The target was proteasome assembly chaperone 1 (psmG1) of Dictyostelium discoideum, or possibly one domain of it. Its binding site combined a largely hydrophobic helical surface, bordered by glutamates, with several loops, including the stretch at the N terminus. The binder was a nanobody of 119 residues.

Target sequence: MFGFEIQPVRSRNWEIEEEEDQEVVSVEIPKPSISFVNDNYKLEFNNNNDTPFNIIVSTNGSPSIFVKGCFESNQFDEIADISYSDIKPLKTTNTNTVLNNKCTVYRHKIEKSMIFITVQYDLPSERCFGFTELVLNTFKNVSQVLVLDKILNTHYLSQNYTHPIPPFTRAIFNSLFKNDYSLTPLESSNIIENLSASFLTICQVKYIPACSILNLYESHLNIESVQSFTPIVKSIYPQLFNNSSLKQEDITSQFKLMINALNKRNDKGMYM

Starting nanobody sequence: QVQLQESGGGLVQPGGSLRLSCAASGFTFSEYWMSWVRQAPGEGREWVSTIQSDSGETYYADSVKGRFTIARDNVKNTLYLLMDSLKSDDTAVYYCARYTKSGFPLDYWGQGTQVTVSS

The predicted pose of the binder on its target:
Amino acid sequence: MFGFEIQPVRSRNWEIEEEEDQEVVSVEIPKPSISFVNDNYKLEFNNNNDTPFNIIVSTNGSPSIFVKGCFESNQFDEIADISYSDIKPLKTTNTNTVLNNKCTVYRHKIEKSMIFITVQYDLPSERCFGFTELVLNTFKNVSQVLVLDKILNTHYLSQNYTHPIPPFTRAIFNSLFKNDYSLTPLESSNIIENLSASFLTICQVKYIPACSILNLYESHLNIESVQSFTPIVKSIYPQLFNNSSLKQEDITSQFKLMINALNKRNDKGMYM
Amino acid sequence: QVQLQESGGGLVQPGGSLRLSCAASGFTFSEYWMSWVRQAPGEGREWVSTIQSDSGETYYADSVKGRFTIARDNVKNTLYLLMDSLKSDDTAVYYCARYTKSGFPLDYWGQGTQVTVSS
């Protein structure tokens, strides 16, 4: 195993170069794969594109319920699936439209720079870098990333001894993201984790503006938790709400259906 | 106990070079992304460079790109920063820091090593 390489233009007080490949035992971390629904998408995204993409990533639970219920399926093309060999998809039914254990990639039919990634499985922390790398290597020209995520209220640290009543939202963003939207920053005592952490990290080092919107919620999901994303996403991407034929009552009904399916599942790991 | 210990700082003339080292212990070094961060007197912390676990891919702030090289030795559990063509603006305390397993924030930091670039 090589140690490291020293560039030849360094000063004469540089160390003797060592090229030794001594392997340290590493833990094998499962890697994701992406499968496009057809070869045209595969060819399009394998080539360098001039058009920058805006990516919205929604994690499991209230973030993905928001995306799936707020936007009509006829506004989006399903373009890909991101999968792990050890995570098995589940079939959905008329009464369970959200418990599918899948990650689906959508592209808006009119706003073609808009990519949605609904991550409807839970990822352990060690897989989040690999997932994020796959996404940002697939969509090579990205102008902005928005992560819709959640924190269980019992993990939230209030700054002022005031205990705000969930649900509410907080934002954390990298130095490249301009907060022109009056987002409330996450208090500095809190630590973000998982996909929010990995996207913010990789976006920062790649100079991509990135923001994570964190829904703080109680253990049982309510409709206010899902609805809390609407004003924020509308402020950042108002174009997603133009020309929608969905009435607010239809959206509310879809949220309730998906919330009921998640709440009826009595497995705590599936709500995270 | 996670520990990070920087060394190799010092006083150098503009245009000079330094090599910083960071000895890591108390965790499986090869599994973590690592970073160098610097803090000039009276200023906030500034990201300098990041290196991925095992893949070797590296990232640099625009202010240091082409002059600094981050490297790691996963056998010796050591992170390096090779600094060439140093400028007075590079004067700072340089910290070695570790990402969490899923990324930001940097959860463990060393005590820092002072780099001073002056004539």

Residues were numbered sequentially along each chain, not by an antibody scheme. All structures and binding changes were computed predictions, not experimental observations. Each mutant was made from and compared with the reference, the best design up to that point.

In the starting model, binder Trp33 in CDR1 lay against target Phe129 and Ile202, while binder Trp47, Thr50 and Tyr59 gathered around target Val205. Gln52 in CDR2 hydrogen-bonded to target Glu133, and CDR3 reached across the helices to the target loop containing Ile191, Ile192 and Asn194.

Had the binder taken on Lys101Ile and Gly103His, the predicted result would have been a large loss of binding. In the reference CDR3, Lys101 rested against target Glu126, and Gly103 only grazed target Phe129, Ala197 and Thr201. The mutant could not be placed reliably on the target. Removing a positive charge beside a glutamate or crowding the glycine position could have been responsible, but the effects were not separated.

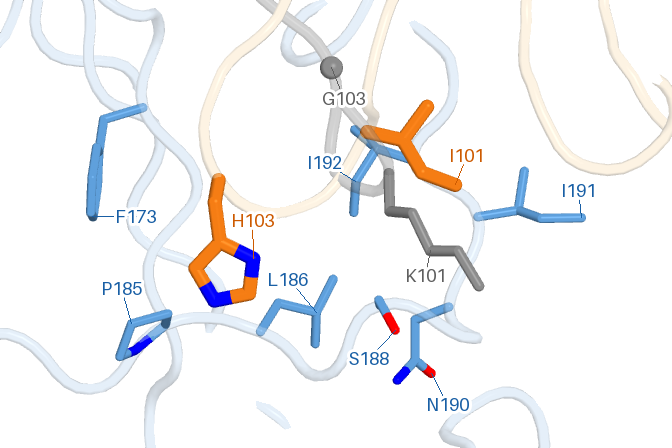
Lys101Ile and Gly103His, with the old binder laid onto the new pose, old side chains in gray, new ones in orange and target residues, including Phe173, Ile191 and Ile192, in blue. Dashes in these pictures mark polar contacts in a single prediction; the text follows the consensus of the predictions, so the two can differ.

The binder bearing Glu31Val was predicted to engage the target far less tightly than the reference did. Glu31 in CDR1 had no persistent partner on the target, yet the valine mutant had no dependable binding geometry. The contacts did not explain this loss.

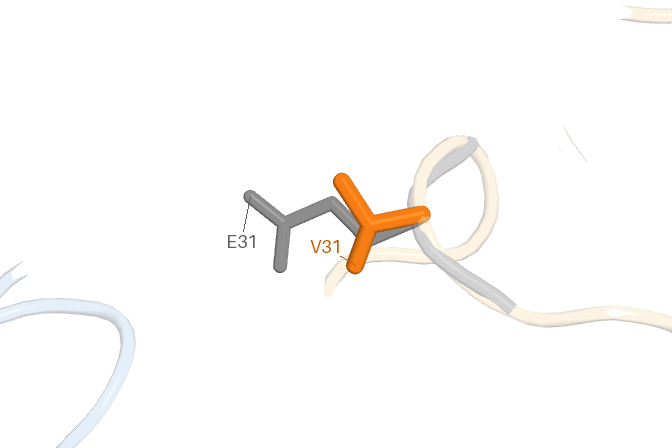
Glu31Val, with the old binder laid onto the new pose and no target residue near enough to draw.

In modelled binding, the mutant with Gly103Met and Phe104Met was severely impaired. Phe104 in CDR3 had leaned on target Ile192, with its backbone hydrogen-bonded to target Thr201. No convincing complex emerged with the two methionines. This mutant shared the loss of Gly103 with the earlier double mutant, suggesting a need for glycine's small size or flexibility, although the missing aromatic ring might also have mattered.

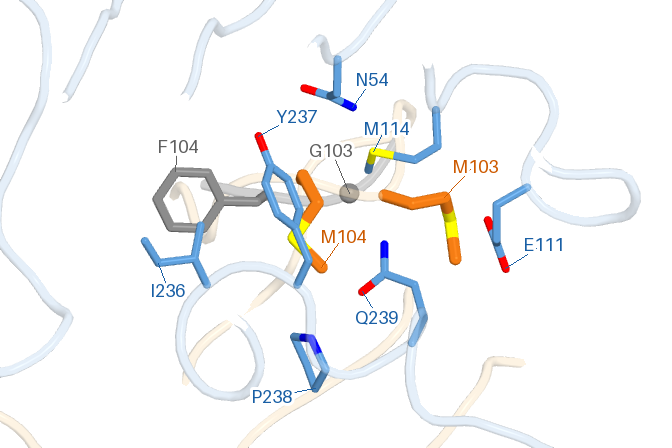
Gly103Met and Phe104Met, with the old binder overlaid on the new pose, near target residues including Met114, Ile236 and Tyr237.

For Glu57Ser with Phe104Trp, the prediction was that binding improved. Glu57 in CDR2 had made no lasting contact, whereas Ser57 hydrogen-bonded to target Glu133. Binder Trp104 kept the contact with target Ile192 and the backbone bond to Thr201, and its larger ring also reached target Phe4 and Ile172. The binder shifted, and its Trp33 gained contact with target Glu133. Fuller hydrophobic packing and the removal of a negative charge near a glutamate were both plausible causes. The two substitutions were carried forward together in the new reference.

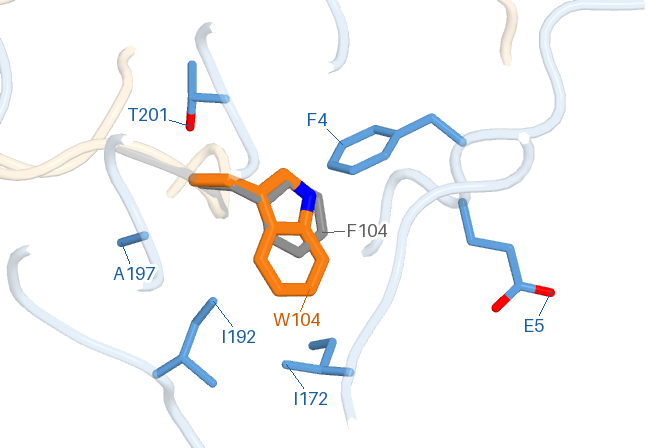
Phe104Trp, with the old binder overlaid on the new pose, among target residues including Phe4, Ile172, Ile192 and Thr201.

Had the binder acquired Tyr99Phe, the expected result would have been much weaker binding. Tyr99 in CDR3 sat against target Phe129 and Thr201, and without its hydroxyl the binder's placement became uncertain. The hydroxyl had no identified hydrogen bond to the target, so the contacts left its apparent importance unexplained.

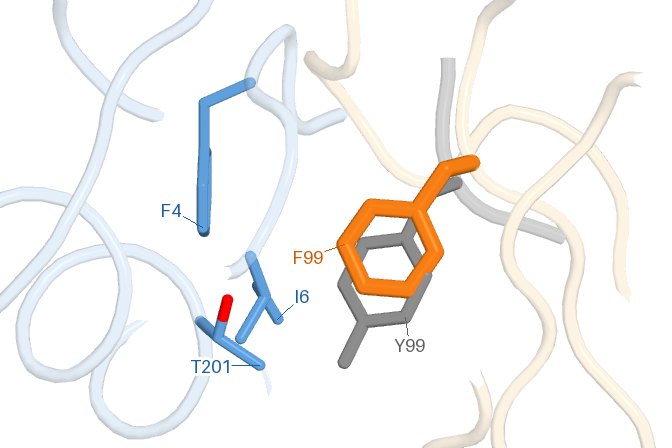
Tyr99Phe, with the old binder laid onto the new pose, beside target Phe4, Ile6 and Thr201.

The binder carrying Lys101His was computed to hold the target far less tightly than the reference did. Binder Lys101 had contacted target Ser125 and Glu126, while the histidine mutant yielded no trustworthy pose. Histidine, like the isoleucine tried earlier, is shorter than lysine and lacks its dependable positive charge, so this acidic neighborhood probably favored a long, basic side chain.

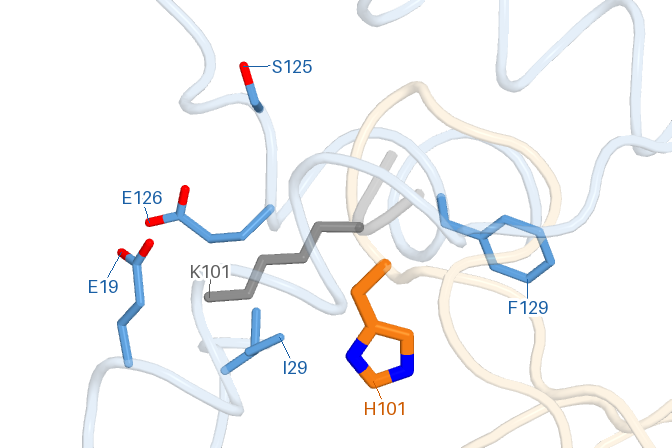
Lys101His with target Glu19, Ile29, Ser125, Glu126 and Phe129.

In terms of predicted binding, the Thr50Tyr mutant was greatly impaired. Thr50 in CDR2 had touched target Val205, as had the binder's bulky Trp47 and Tyr59. With tyrosine, no reliable arrangement was found, perhaps because this cluster had no room for another ring.

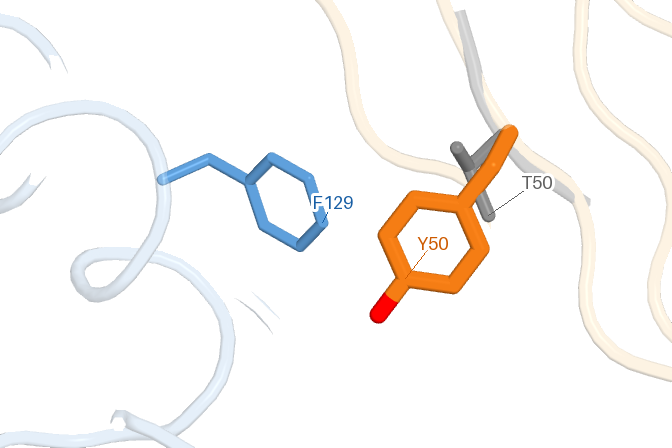
Thr50Tyr, with the old binder overlaid on the new pose, beside target Phe129.

The computed verdict on Gln52Asn was that binding improved. Both amides hydrogen-bonded from CDR2 to target Glu133, so no new contact accounted for the gain. Asparagine is one methylene shorter and may have given up less freedom in making the bond. The substitution was kept in the reference.

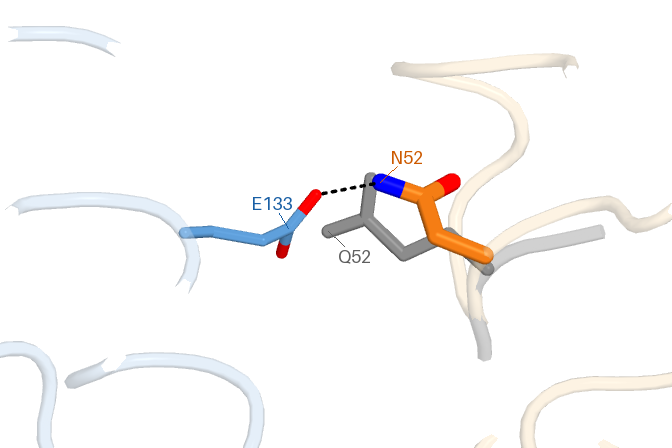
Gln52Asn with target Glu133.

Had the binder taken on Glu31His, the predicted result would have been little change in binding. Binder Glu31 by now brushed target Ser26 and Val27. Histidine hydrogen-bonded to Ser26 and the Val27 backbone, and nestled against target Val27 and Ile29. The pose moved and added contacts near the target's N terminus, but binder Asp62 lost its hold on target Tyr207, and binder Trp104 parted from target Ile172. Gains and losses may have cancelled, and the reference was retained.

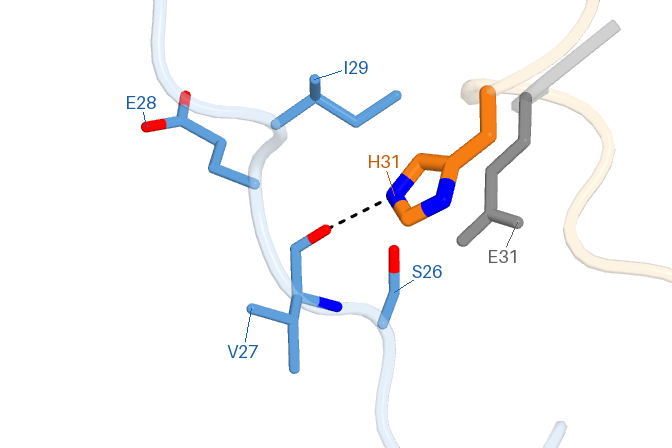
Glu31His with target Ser26, Val27, Glu28 and Ile29.

The binder bearing Thr28Gln was modelled as engaging the target about as tightly as the reference did. Thr28 in CDR1 had no regular partner, whereas glutamine reached the backbone of target Val25 with a hydrogen bond. Binder Gln1, Val2 and Tyr32 also met target Asp21, Glu18 and Glu19, respectively, while binder Trp104 again lost target Ile172. Contacts with this acidic and probably mobile stretch seemed to offer little net benefit, and the substitution was not kept.

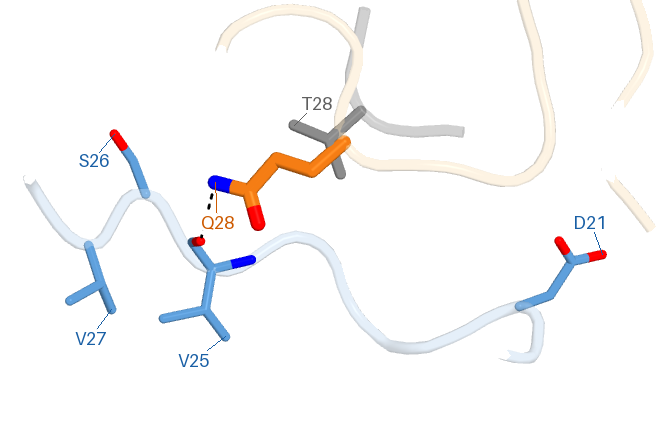
Thr28Gln with target Asp21, Val25, Ser26 and Val27.

In predicted binding, the Glu31Arg mutant was improved. Where glutamate had only skimmed the target, arginine hydrogen-bonded to the backbone of target Val27 and lay along Ile29. Unlike histidine, it did so without costing contacts elsewhere. Its long, positive side chain may also have suited the acidic residues of that target segment. This mutant became the reference.

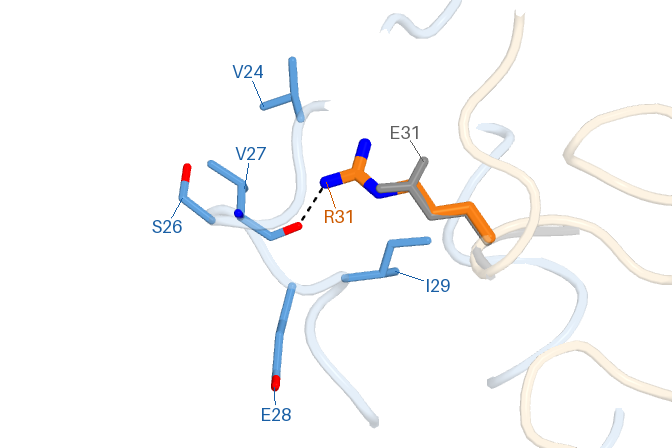
Glu31Arg with target Val24, Ser26, Val27, Glu28 and Ile29.

For Thr28Lys with Ser102Asp, the prediction was that binding deteriorated sharply. Binder position 28, previously unengaged, gained a backbone hydrogen bond to target Glu20. In CDR3, Asp102 preserved serine's hydrogen bonds to the backbones of target Asn194 and Ser198, but lost contact with target Cys128 and brought a negative charge close to target Glu193. The binder shifted, gaining further contacts with the acidic N-terminal stretch, while its Arg31, Asn52 and Tyr99 lost interactions with target Val27, Glu133 and Phe129, respectively. Charge repulsion was a likely cause, although neither substitution was tested alone.

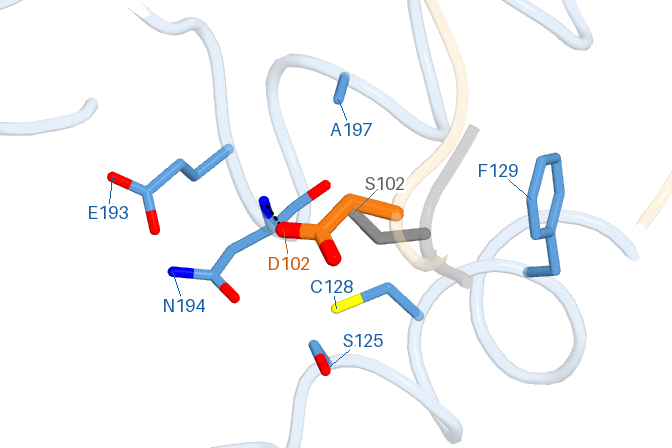
Ser102Asp among target residues including Ser125, Cys128, Glu193 and Asn194.

Had the binder acquired Trp33Val, the computed result would have been a large loss of binding. The indole of binder Trp33 spanned target Phe129, Glu133 and Ile202. Valine was presumably too small to bridge these helical residues, and the mutant could not be positioned with any certainty.

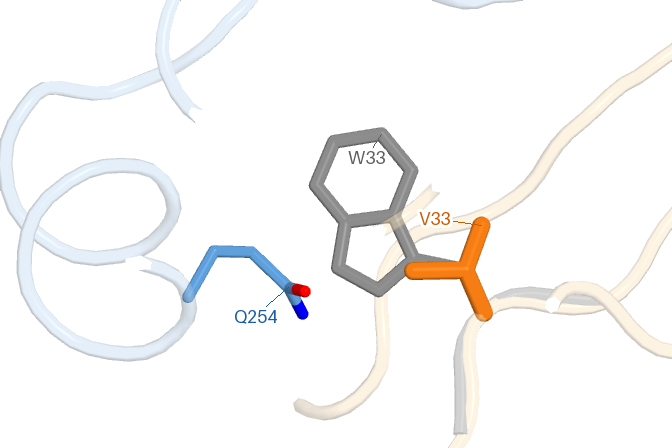
Trp33Val, with the old binder laid onto the new pose, beside target Gln254.

The binder carrying Trp104Tyr was expected to engage the target about as tightly as the reference did. Tyrosine retained the contacts with target Phe4, Ile192 and Thr201, and exchanged packing against Ile172 for a hydrogen bond to the target Glu5 backbone. In the shifted pose, binder Arg98 formed a salt bridge with target Glu20, and binder Thr100 met target Ser11 and Ile16. These additions may have compensated for the smaller ring. Tryptophan stayed in the reference.

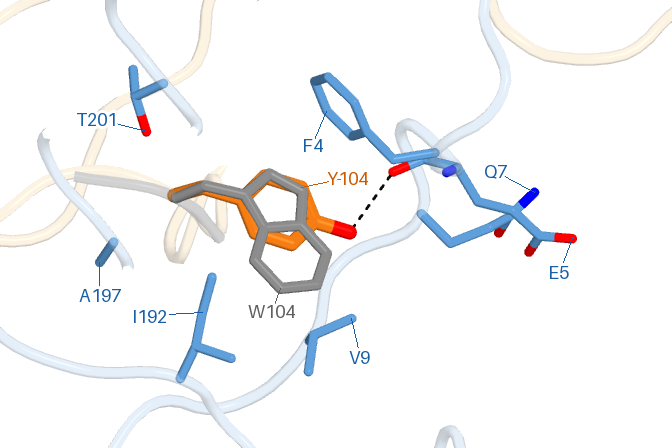
Trp104Tyr among target residues including Phe4, Glu5, Ile192 and Thr201.

The best design overall therefore carried Glu31Arg, Gln52Asn, Glu57Ser and Phe104Trp. It was predicted to bind far better than the starting nanobody, and its interface was modelled with confidence, although the bond from binder Ser57 to target Glu133 was no longer evident.

Final nanobody sequence: QVQLQESGGGLVQPGGSLRLSCAASGFTFSRYWMSWVRQAPGEGREWVSTINSDSGSTYYADSVKGRFTIARDNVKNTLYLLMDSLKSDDTAVYYCARYTKSGWPLDYWGQGTQVTVSS

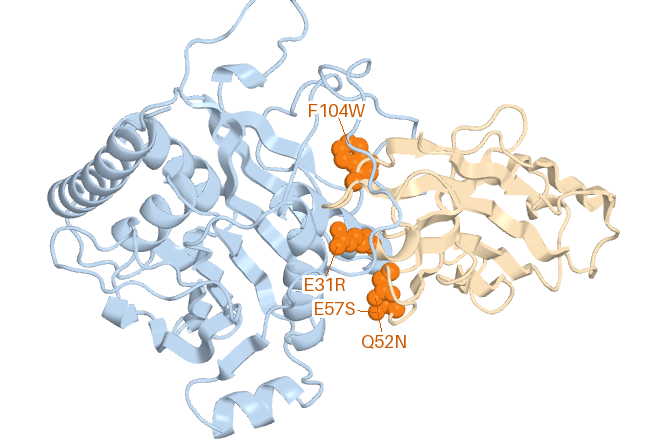
The whole final complex, with the target in pale blue, the binder in pale orange and the side chains that differ from the start as orange spheres.

Taken together, the predictions favored a binder with large aromatic side chains on the target's hydrophobic patches: Trp33 over Phe129 and Ile202, Tyr99 against Phe129 and Thr201, and tryptophan or tyrosine at 104 against Phe4 and Ile192. A compact Thr50 joined binder Trp47 and Tyr59 around target Val205, while framework Val37, Arg45 and Trp109 met target Ile6. The preferred polar residues on the binder were a short amide at 52 for target Glu133, arginine at 31 for the target Val27 backbone, serine at 102 beside target Asn194, and lysine at 101, which lay against target Glu126 and formed a salt bridge with target Asp21 in the final model.

The predictions disfavored valine at binder positions 31 and 33, a bulky ring at 50, loss of the hydroxyl at 99 and replacement of Lys101. On the weaker evidence of double mutants, they also argued against enlarging Gly103 or placing an acid at 102 near target Glu193. Extra contacts with the target's N-terminal stretch brought no predicted gain when established contacts were lost in exchange.